Side-chain replacements in a minibinder against a bacterial DUF5615 protein

The target was a bacterial DUF5615 domain-containing protein.

Target sequence: MLKFVIDEDMPRSKAKILKTKGYETLDVRNCGLRGASDDEVFRFAQKEKAVILTGDLGFGNLLYFPVSSHYGIVITHFPNEISTSELNNQIIKAFDNLIETDFKGNLIILEPGKIRIRRK

Starting binder sequence: NKPARMLKETKLGGAKVVAEMQEIENAKEPALVIDMTLLKTGESKRVIILAQNIPQMKNLEEVVLEEYEEFLKFFEEEQ

Here is the predicted structure of the unmutated complex.
Amino acid sequence: MLKFVIDEDMPRSKAKILKTKGYETLDVRNCGLRGASDDEVFRFAQKEKAVILTGDLGFGNLLYFPVSSHYGIVITHFPNEISTSELNNQIIKAFDNLIETDFKGNLIILEPGKIRIRRK
Amino acid sequence: NKPARMLKETKLGGAKVVAEMQEIENAKEPALVIDMTLLKTGESKRVIILAQNIPQMKNLEEVVLEEYEEFLKFFEEEQ
């Protein structure tokens, strides 16, 4: 069962969505990491052996977060005009199309109706 | 909603590209799955596009070529 660290920039409803799919979630705002740097969030996720779920494209910087060095990074990259309800629906559909082996070590970018997985 | 199939294992500009319509486990709809592997390094990228989004975008060859061009560009930026 996968565990997710949910970055501060994600709507709080994301934890509920992942829990509904049976995933364990750790919201950084509830783990003493409010205001933490990307590096601090990354180190916490490594300690927890968890996938990072974030809206911050900075986690896509492969020089800082190399493929195969982590348990998975999922970046949500959707247009600003998307509603929260449609964003949540898109995330649910994306996760229906992923299996556990898609996450570890990989960079995943979610876009409307599209999943991009960078792997080694 | 027809099974669109761009069945290609080809070598374009130093990458292997395989594109196929697939049904993903746990999903209720087919998806276009594009696998691209850089021949020099073995690094790869997979793009999954849900079938409901394909008719709204472009024809399948166009979609695959766009993903391929982005894949190559990303590696140029990484040096």

All structures and binding effects here were computed, not measured, and would need confirming by experiment.

The first trial modeled the replacement of binder asparagine 53 to tyrosine, which appeared to enhance binding. In this loop, Asn53 had rested against target Gly113. Tyr53 kept that contact, reached target Pro112 and made a hydrogen bond to target Gln90. The larger side chain plausibly covered the target's loop better. This variant became the template, the best design so far, on which the next trial was built and judged.

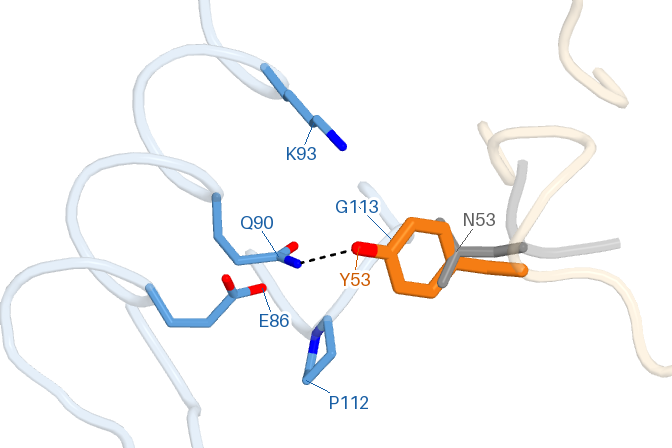
Binder asparagine 53 to tyrosine, with the old side chain in gray, the new one in orange and target residues, including Gln90, Pro112 and Gly113, in blue. In every panel, a dashed line is a polar contact in that particular model; the text goes by what most predictions agree on, which may be fewer bonds.

Trial 2 combined isoleucine 24 to alanine with lysine 45 to arginine, and per the model the pair probably enhanced recognition of the target. Binder Ala24 gave up the loop contact that isoleucine had made with target Asn97. On the binder's fourth strand, Lys45 had lain against target Arg116 and Arg118, and Arg45 stayed near both positive charges, while binder Val47 gained a contact with Arg116. These contacts did not readily explain the gain. Both replacements entered the template.

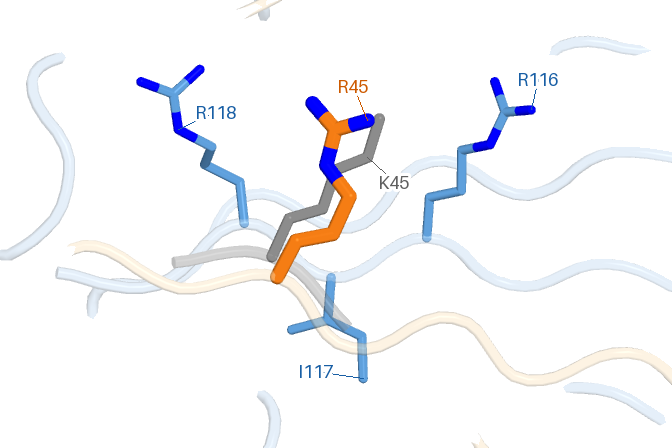
Binder lysine 45 to arginine, beside target Arg116, Ile117 and Arg118.

In trial 3, arginine 46 to tyrosine made the binder far inferior to the template in predicted binding. Binder Arg46 had joined target Ile117 through a backbone hydrogen bond and leaned against it, despite the like charge of target Arg119 nearby. The tyrosine variant could not be placed reliably on the target. Perhaps a rigid ring fitted poorly where the two proteins paired their strands. The template kept arginine.

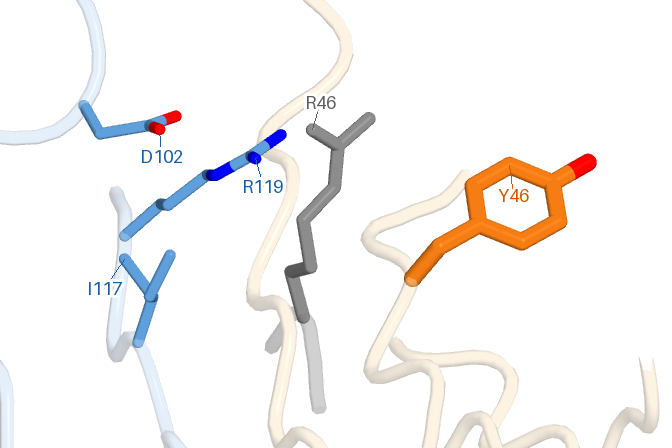
Binder arginine 46 to tyrosine, laid onto the earlier design's pose near target Asp102, Ile117 and Arg119.

With arginine 46 to glutamate, in trial 4, binding was expected to be poorer. Binder Glu46 preserved the contacts with target Ile117 and formed a salt bridge with target Arg119, but it also brought a negative charge close to target Asp102. That repulsion may have outweighed the new bridge, since a charged side chain feels all its neighbors. Arginine again stayed.

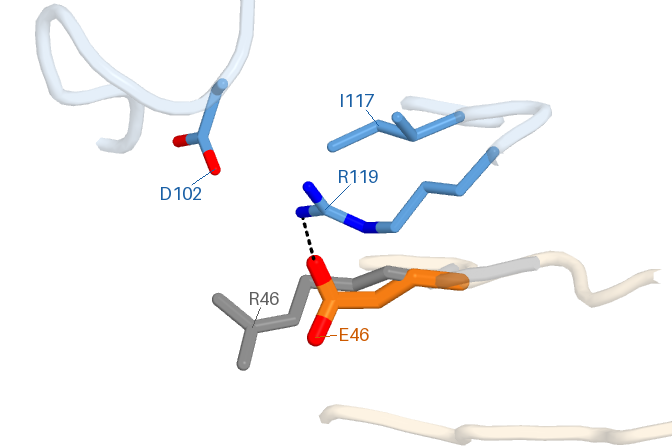
Binder arginine 46 to glutamate, with target Asp102, Ile117 and Arg119.

In trial 5, tyrosine 53 to leucine had no appreciable effect on computed binding. Leucine still touched target Gly113 but lost Pro112 and the hydrogen bond to Gln90. Elsewhere, binder Ala24 met target Asn97 and binder Asn26 and Ala27 met target Asp96, while binder Glu29 and Val47 drew back from target Lys93 and Arg116, respectively. The tie suggested that hydrophobic bulk at position 53 mattered more than the hydrogen bond, although the other shifts could have compensated. The template retained tyrosine.

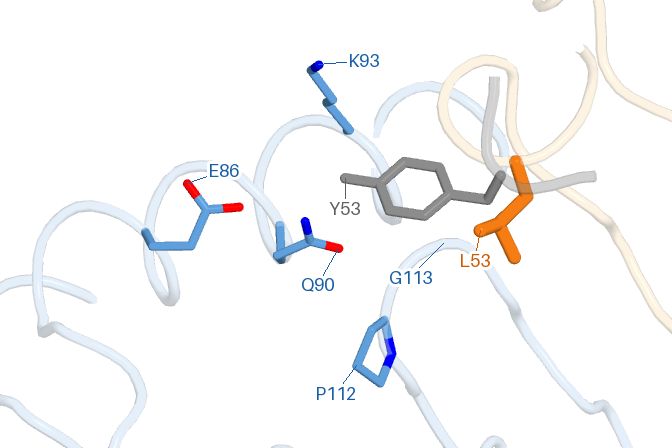
Binder tyrosine 53 to leucine, near target Gln90, Pro112 and Gly113.

Trial 6 paired methionine 36 to phenylalanine with phenylalanine 74 to isoleucine, rendering the modeled binder no more or less sticky toward the target. Position 36, on the binder's third strand, had no lasting target contact with either side chain. In the binder's helix, Phe74 had lain against target Arg118, which Ile74 only grazed, and binder Arg45 now settled against that arginine. The ring at position 74 seemed dispensable, but neither replacement was kept.

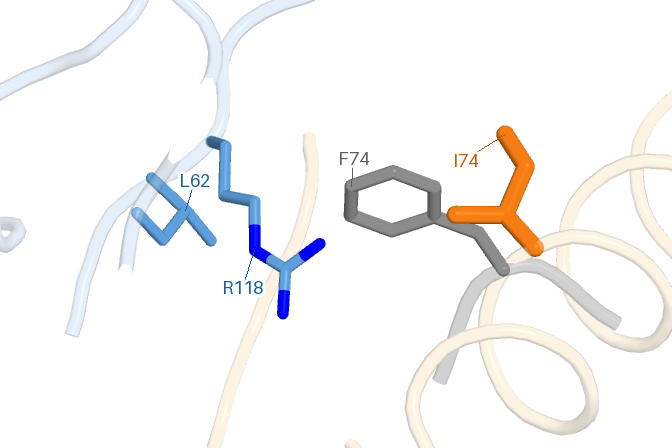
Binder phenylalanine 74 to isoleucine, with target Leu62 and Arg118.

Modeled in trial 7 were arginine 45 to lysine and phenylalanine 74 to glutamate, which together appeared to enhance binding. Binder Lys45 rested against target Arg116 and, unlike Arg45, was not close to the charge of target Arg118. Binder Glu74 made a salt bridge with Arg118, where phenylalanine had offered only surface contact. Better charge matching around Arg118 was a reasonable explanation, though neither replacement was tested alone. Both were carried forward.

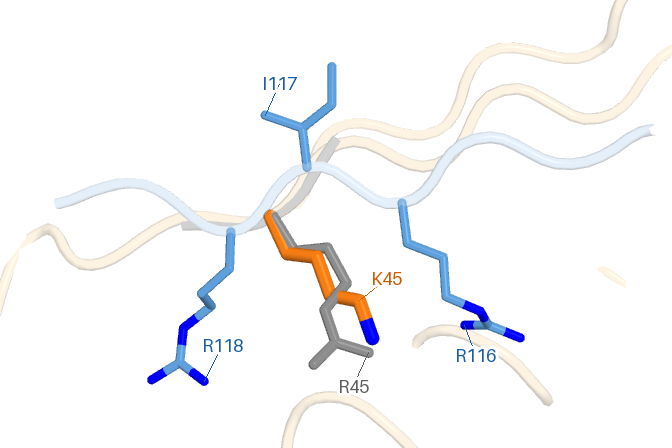
Binder arginine 45 to lysine, beside target Arg116, Ile117 and Arg118.

Per the model, serine 44 to glutamate with lysine 45 to tyrosine, in trial 8, probably left recognition intact. Binder Glu44 kept the backbone hydrogen bond to target Arg119 but lost serine's additional one, and the salt bridge from binder Asp35 to Arg119 disappeared. Binder Tyr45 removed a positive charge, hydrogen-bonded to target Arg116 and lay against both Arg116 and Arg118. Gains and losses may have canceled, and the template was unchanged.

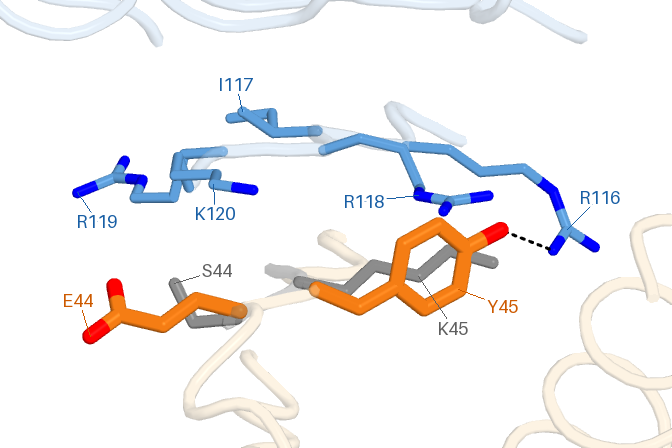
Binder serine 44 to glutamate and lysine 45 to tyrosine, along target Arg116 through Lys120.

In trial 9, alanine 24 to isoleucine presumably left the binder on par with the template in modeled binding. Ile24 restored the contact with target Asn97 that alanine lacked, while binder Glu29 lost its salt bridge to target Lys93. One loop contact seemed to have been traded for another, so alanine showed no clear advantage of its own here. It nevertheless remained in the template.

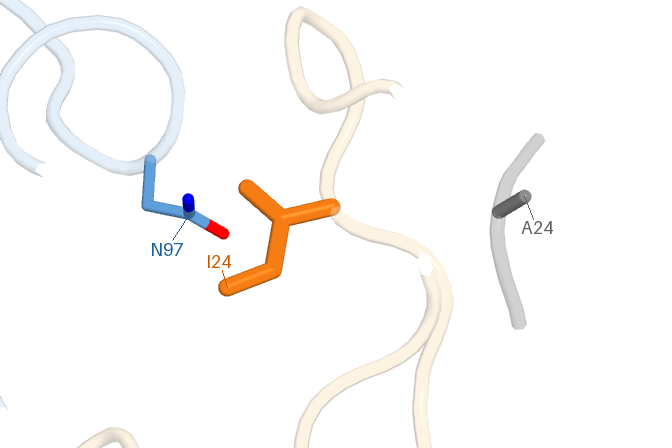
Binder alanine 24 to isoleucine near target Asn97, with the old binder laid onto the new pose.

When trial 10 changed lysine 28 to histidine, binding was expected to be comparable. Both side chains reached from a binder loop to target Asp96, and histidine added a hydrogen bond to that residue's backbone. Such a bond competes with water, which might explain why it brought no net benefit. Lysine was retained.

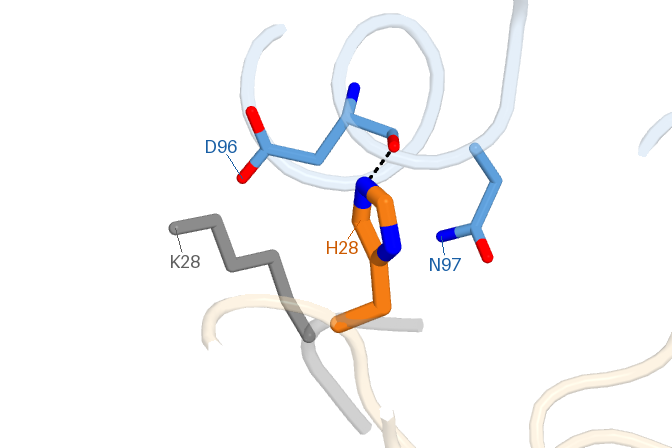
Binder lysine 28 to histidine, with target Asp96 and Asn97.

Glutamate 70 to arginine, in trial 11, had essentially no effect on predicted binding. In the template, Glu70 of the binder's helix had no persistent target contact. Arg70 lay against target Arg116 despite their like charges, while binder Val47 lost its contact with target Lys114 and binder Glu74 its salt bridge to target Arg118. The contacts did not explain why this was tolerated, and the result cautioned against treating that bridge as essential. The replacement was set aside.

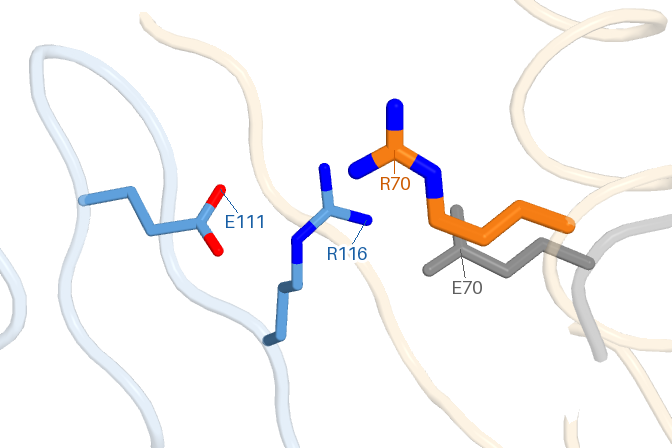
Binder glutamate 70 to arginine, with target Glu111 and Arg116.

In trial 12, serine 44 to threonine was predicted to leave the binder about as sticky as before. Thr44 held the backbone hydrogen bond to target Arg119, but serine's extra hydrogen bond was lost, as was the salt bridge from binder Asp35 to the same arginine. The backbone therefore seemed to matter more here than the side chain. Serine stayed.

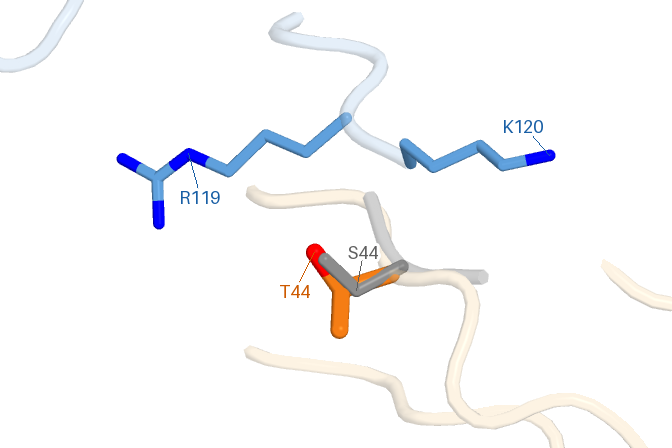
Binder serine 44 to threonine, beside target Arg119 and Lys120.

Trial 13 modeled arginine 46 to tryptophan with leucine 50 to threonine, and the pair appeared to impair binding severely. Binder Arg46 had paired with target Ile117, while binder Leu50 had made a backbone hydrogen bond to target Gly113 and nestled against Gly113 and Lys93. No dependable bound arrangement emerged for the variant. A ring at position 46 echoed trial 3 and might have been enough to cause this, so the cost of the smaller, more polar threonine remained unknown. Both were discarded.

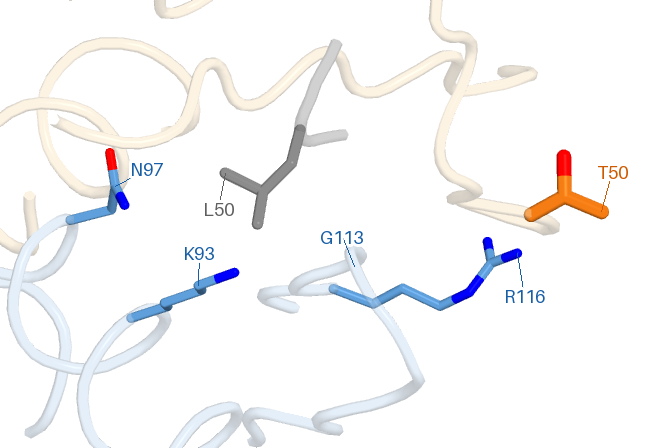
Binder leucine 50 to threonine, laid onto the earlier design's pose near target Lys93, Asn97 and Gly113.

With serine 44 to glutamate and glutamate 78 to asparagine, in trial 14, modeled binding was likely to be comparable. Binder Glu44 kept the backbone bond to target Arg119 and exchanged serine's other hydrogen bond for a salt bridge. In the binder's helix, Asn78 lost the bridge that glutamate had made to target Arg118. One ion pair may have offset the other, and neither replacement was adopted.

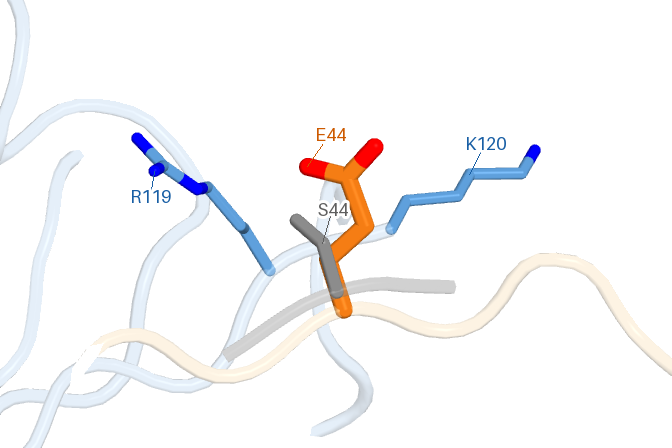
Binder serine 44 to glutamate, beside target Arg119 and Lys120.

In trial 15, valine 47 to tryptophan greatly weakened predicted binding. Val47, on the binder's fourth strand, had touched target Lys114, and Trp47 spread across both Lys114 and Arg116. Target Arg116 lost its close fit with binder Lys45 and its salt bridge with binder Glu67, and binder Glu74 switched from target Arg118 to Arg116. The bulky indole probably disturbed the surrounding charged network, whereas valine is compact and well suited to strands. The template kept valine.

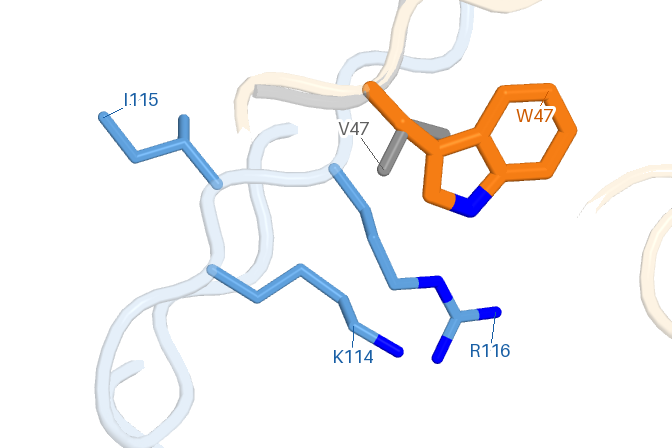
Binder valine 47 to tryptophan, with target Lys114, Ile115 and Arg116.

Per the model, glutamate 23 to glutamine, in trial 16, probably enhanced recognition of the target. Neither side chain at this loop position engaged the target consistently. Elsewhere, binder Ile48 gained a contact with target Asn97, and binder Glu29 ceased to lean on target Lys93. Removing the charge may have let the loop settle differently, but no direct contact explained the gain. Gln23 joined the template.

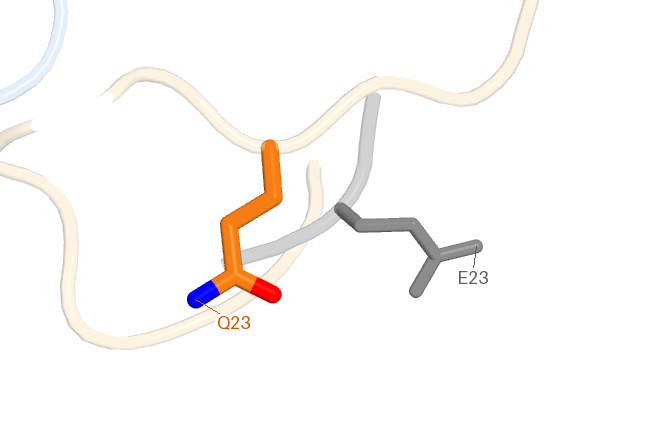
Binder glutamate 23 to glutamine, with the old binder laid onto the new pose and no target residue near enough to be drawn.

In trial 17, phenylalanine 75 to leucine presumably made the binder superior to the template in computed binding. Phe75, in the binder's helix, had made no regular target contact, and Leu75 only brushed target Arg118. However, binder Phe71, one helical turn away, now rested against that arginine. The smaller side chain may have helped indirectly by letting its neighbor fit more closely. Leu75 was carried forward.

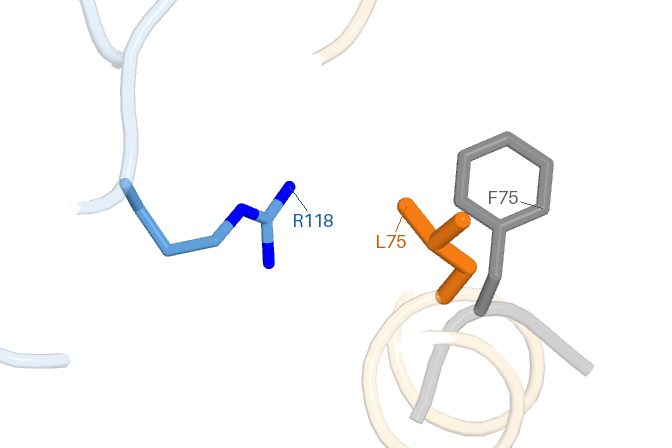
Binder phenylalanine 75 to leucine, near target Arg118.

Trial 18 combined alanine 24 to isoleucine with alanine 27 to glycine, rendering the modeled binder less sticky toward the target. Both alanines had lightly touched target Asp96 and Asn97. Binder Ile24 now sat against Asn97, binder Gly27 had no stable contact, and binder Ile48 lost its own contact with Asn97. Because isoleucine had been neutral in trial 9, added loop flexibility from glycine was a possible cause, but the template had since changed and glycine was never tested alone. Neither was kept.

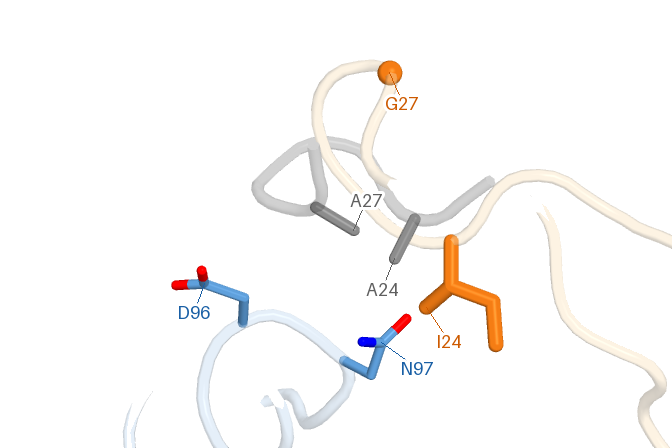
Binder alanine 24 to isoleucine and alanine 27 to glycine, near target Asp96 and Asn97.

The best design overall was therefore the template from trial 17, predicted to bind far better than the starting design and with a confidently modeled interface. It differed from the start by glutamate 23 to glutamine, isoleucine 24 to alanine, asparagine 53 to tyrosine, phenylalanine 74 to glutamate and phenylalanine 75 to leucine.

Final binder sequence: NKPARMLKETKLGGAKVVAEMQQAENAKEPALVIDMTLLKTGESKRVIILAQYIPQMKNLEEVVLEEYEEFLKELEEEQ

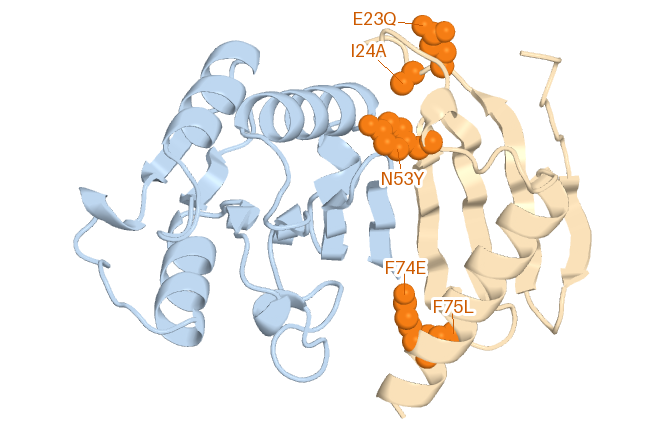
The whole final complex, with the target in pale blue, the binder in pale orange and the side chains that differ from the start as orange spheres.

For this target, the predictions favored a paired strand, with the backbones of binder positions 44, 46, 48 and 50 hydrogen-bonded to target Arg119, Ile117, Ile115 and Gly113, respectively. Along the binder's strand, they preferred arginine at 46 and compact valine at 47, alongside the hydrophobic Ile48, Ile49 and Leu50, which were not tested individually. Positions 44 and 45 were more permissive, and loop position 53 was best served by a sizable, largely hydrophobic side chain such as tyrosine or leucine.

Around that strand, the favored design met the target's positive charges with acidic side chains: binder Glu29 at target Lys93, Asp35 at target Arg119, Glu67 at target Lys114, and Glu43, Glu74 and Glu78 at target Arg118. Several such bridges could be lost or traded without evident cost. Binder Gln23 and Leu75 seemed to help indirectly. The predictions argued against an aromatic ring or a negative charge at binder position 46, tryptophan at 47, and isoleucine at 24 combined with glycine at 27.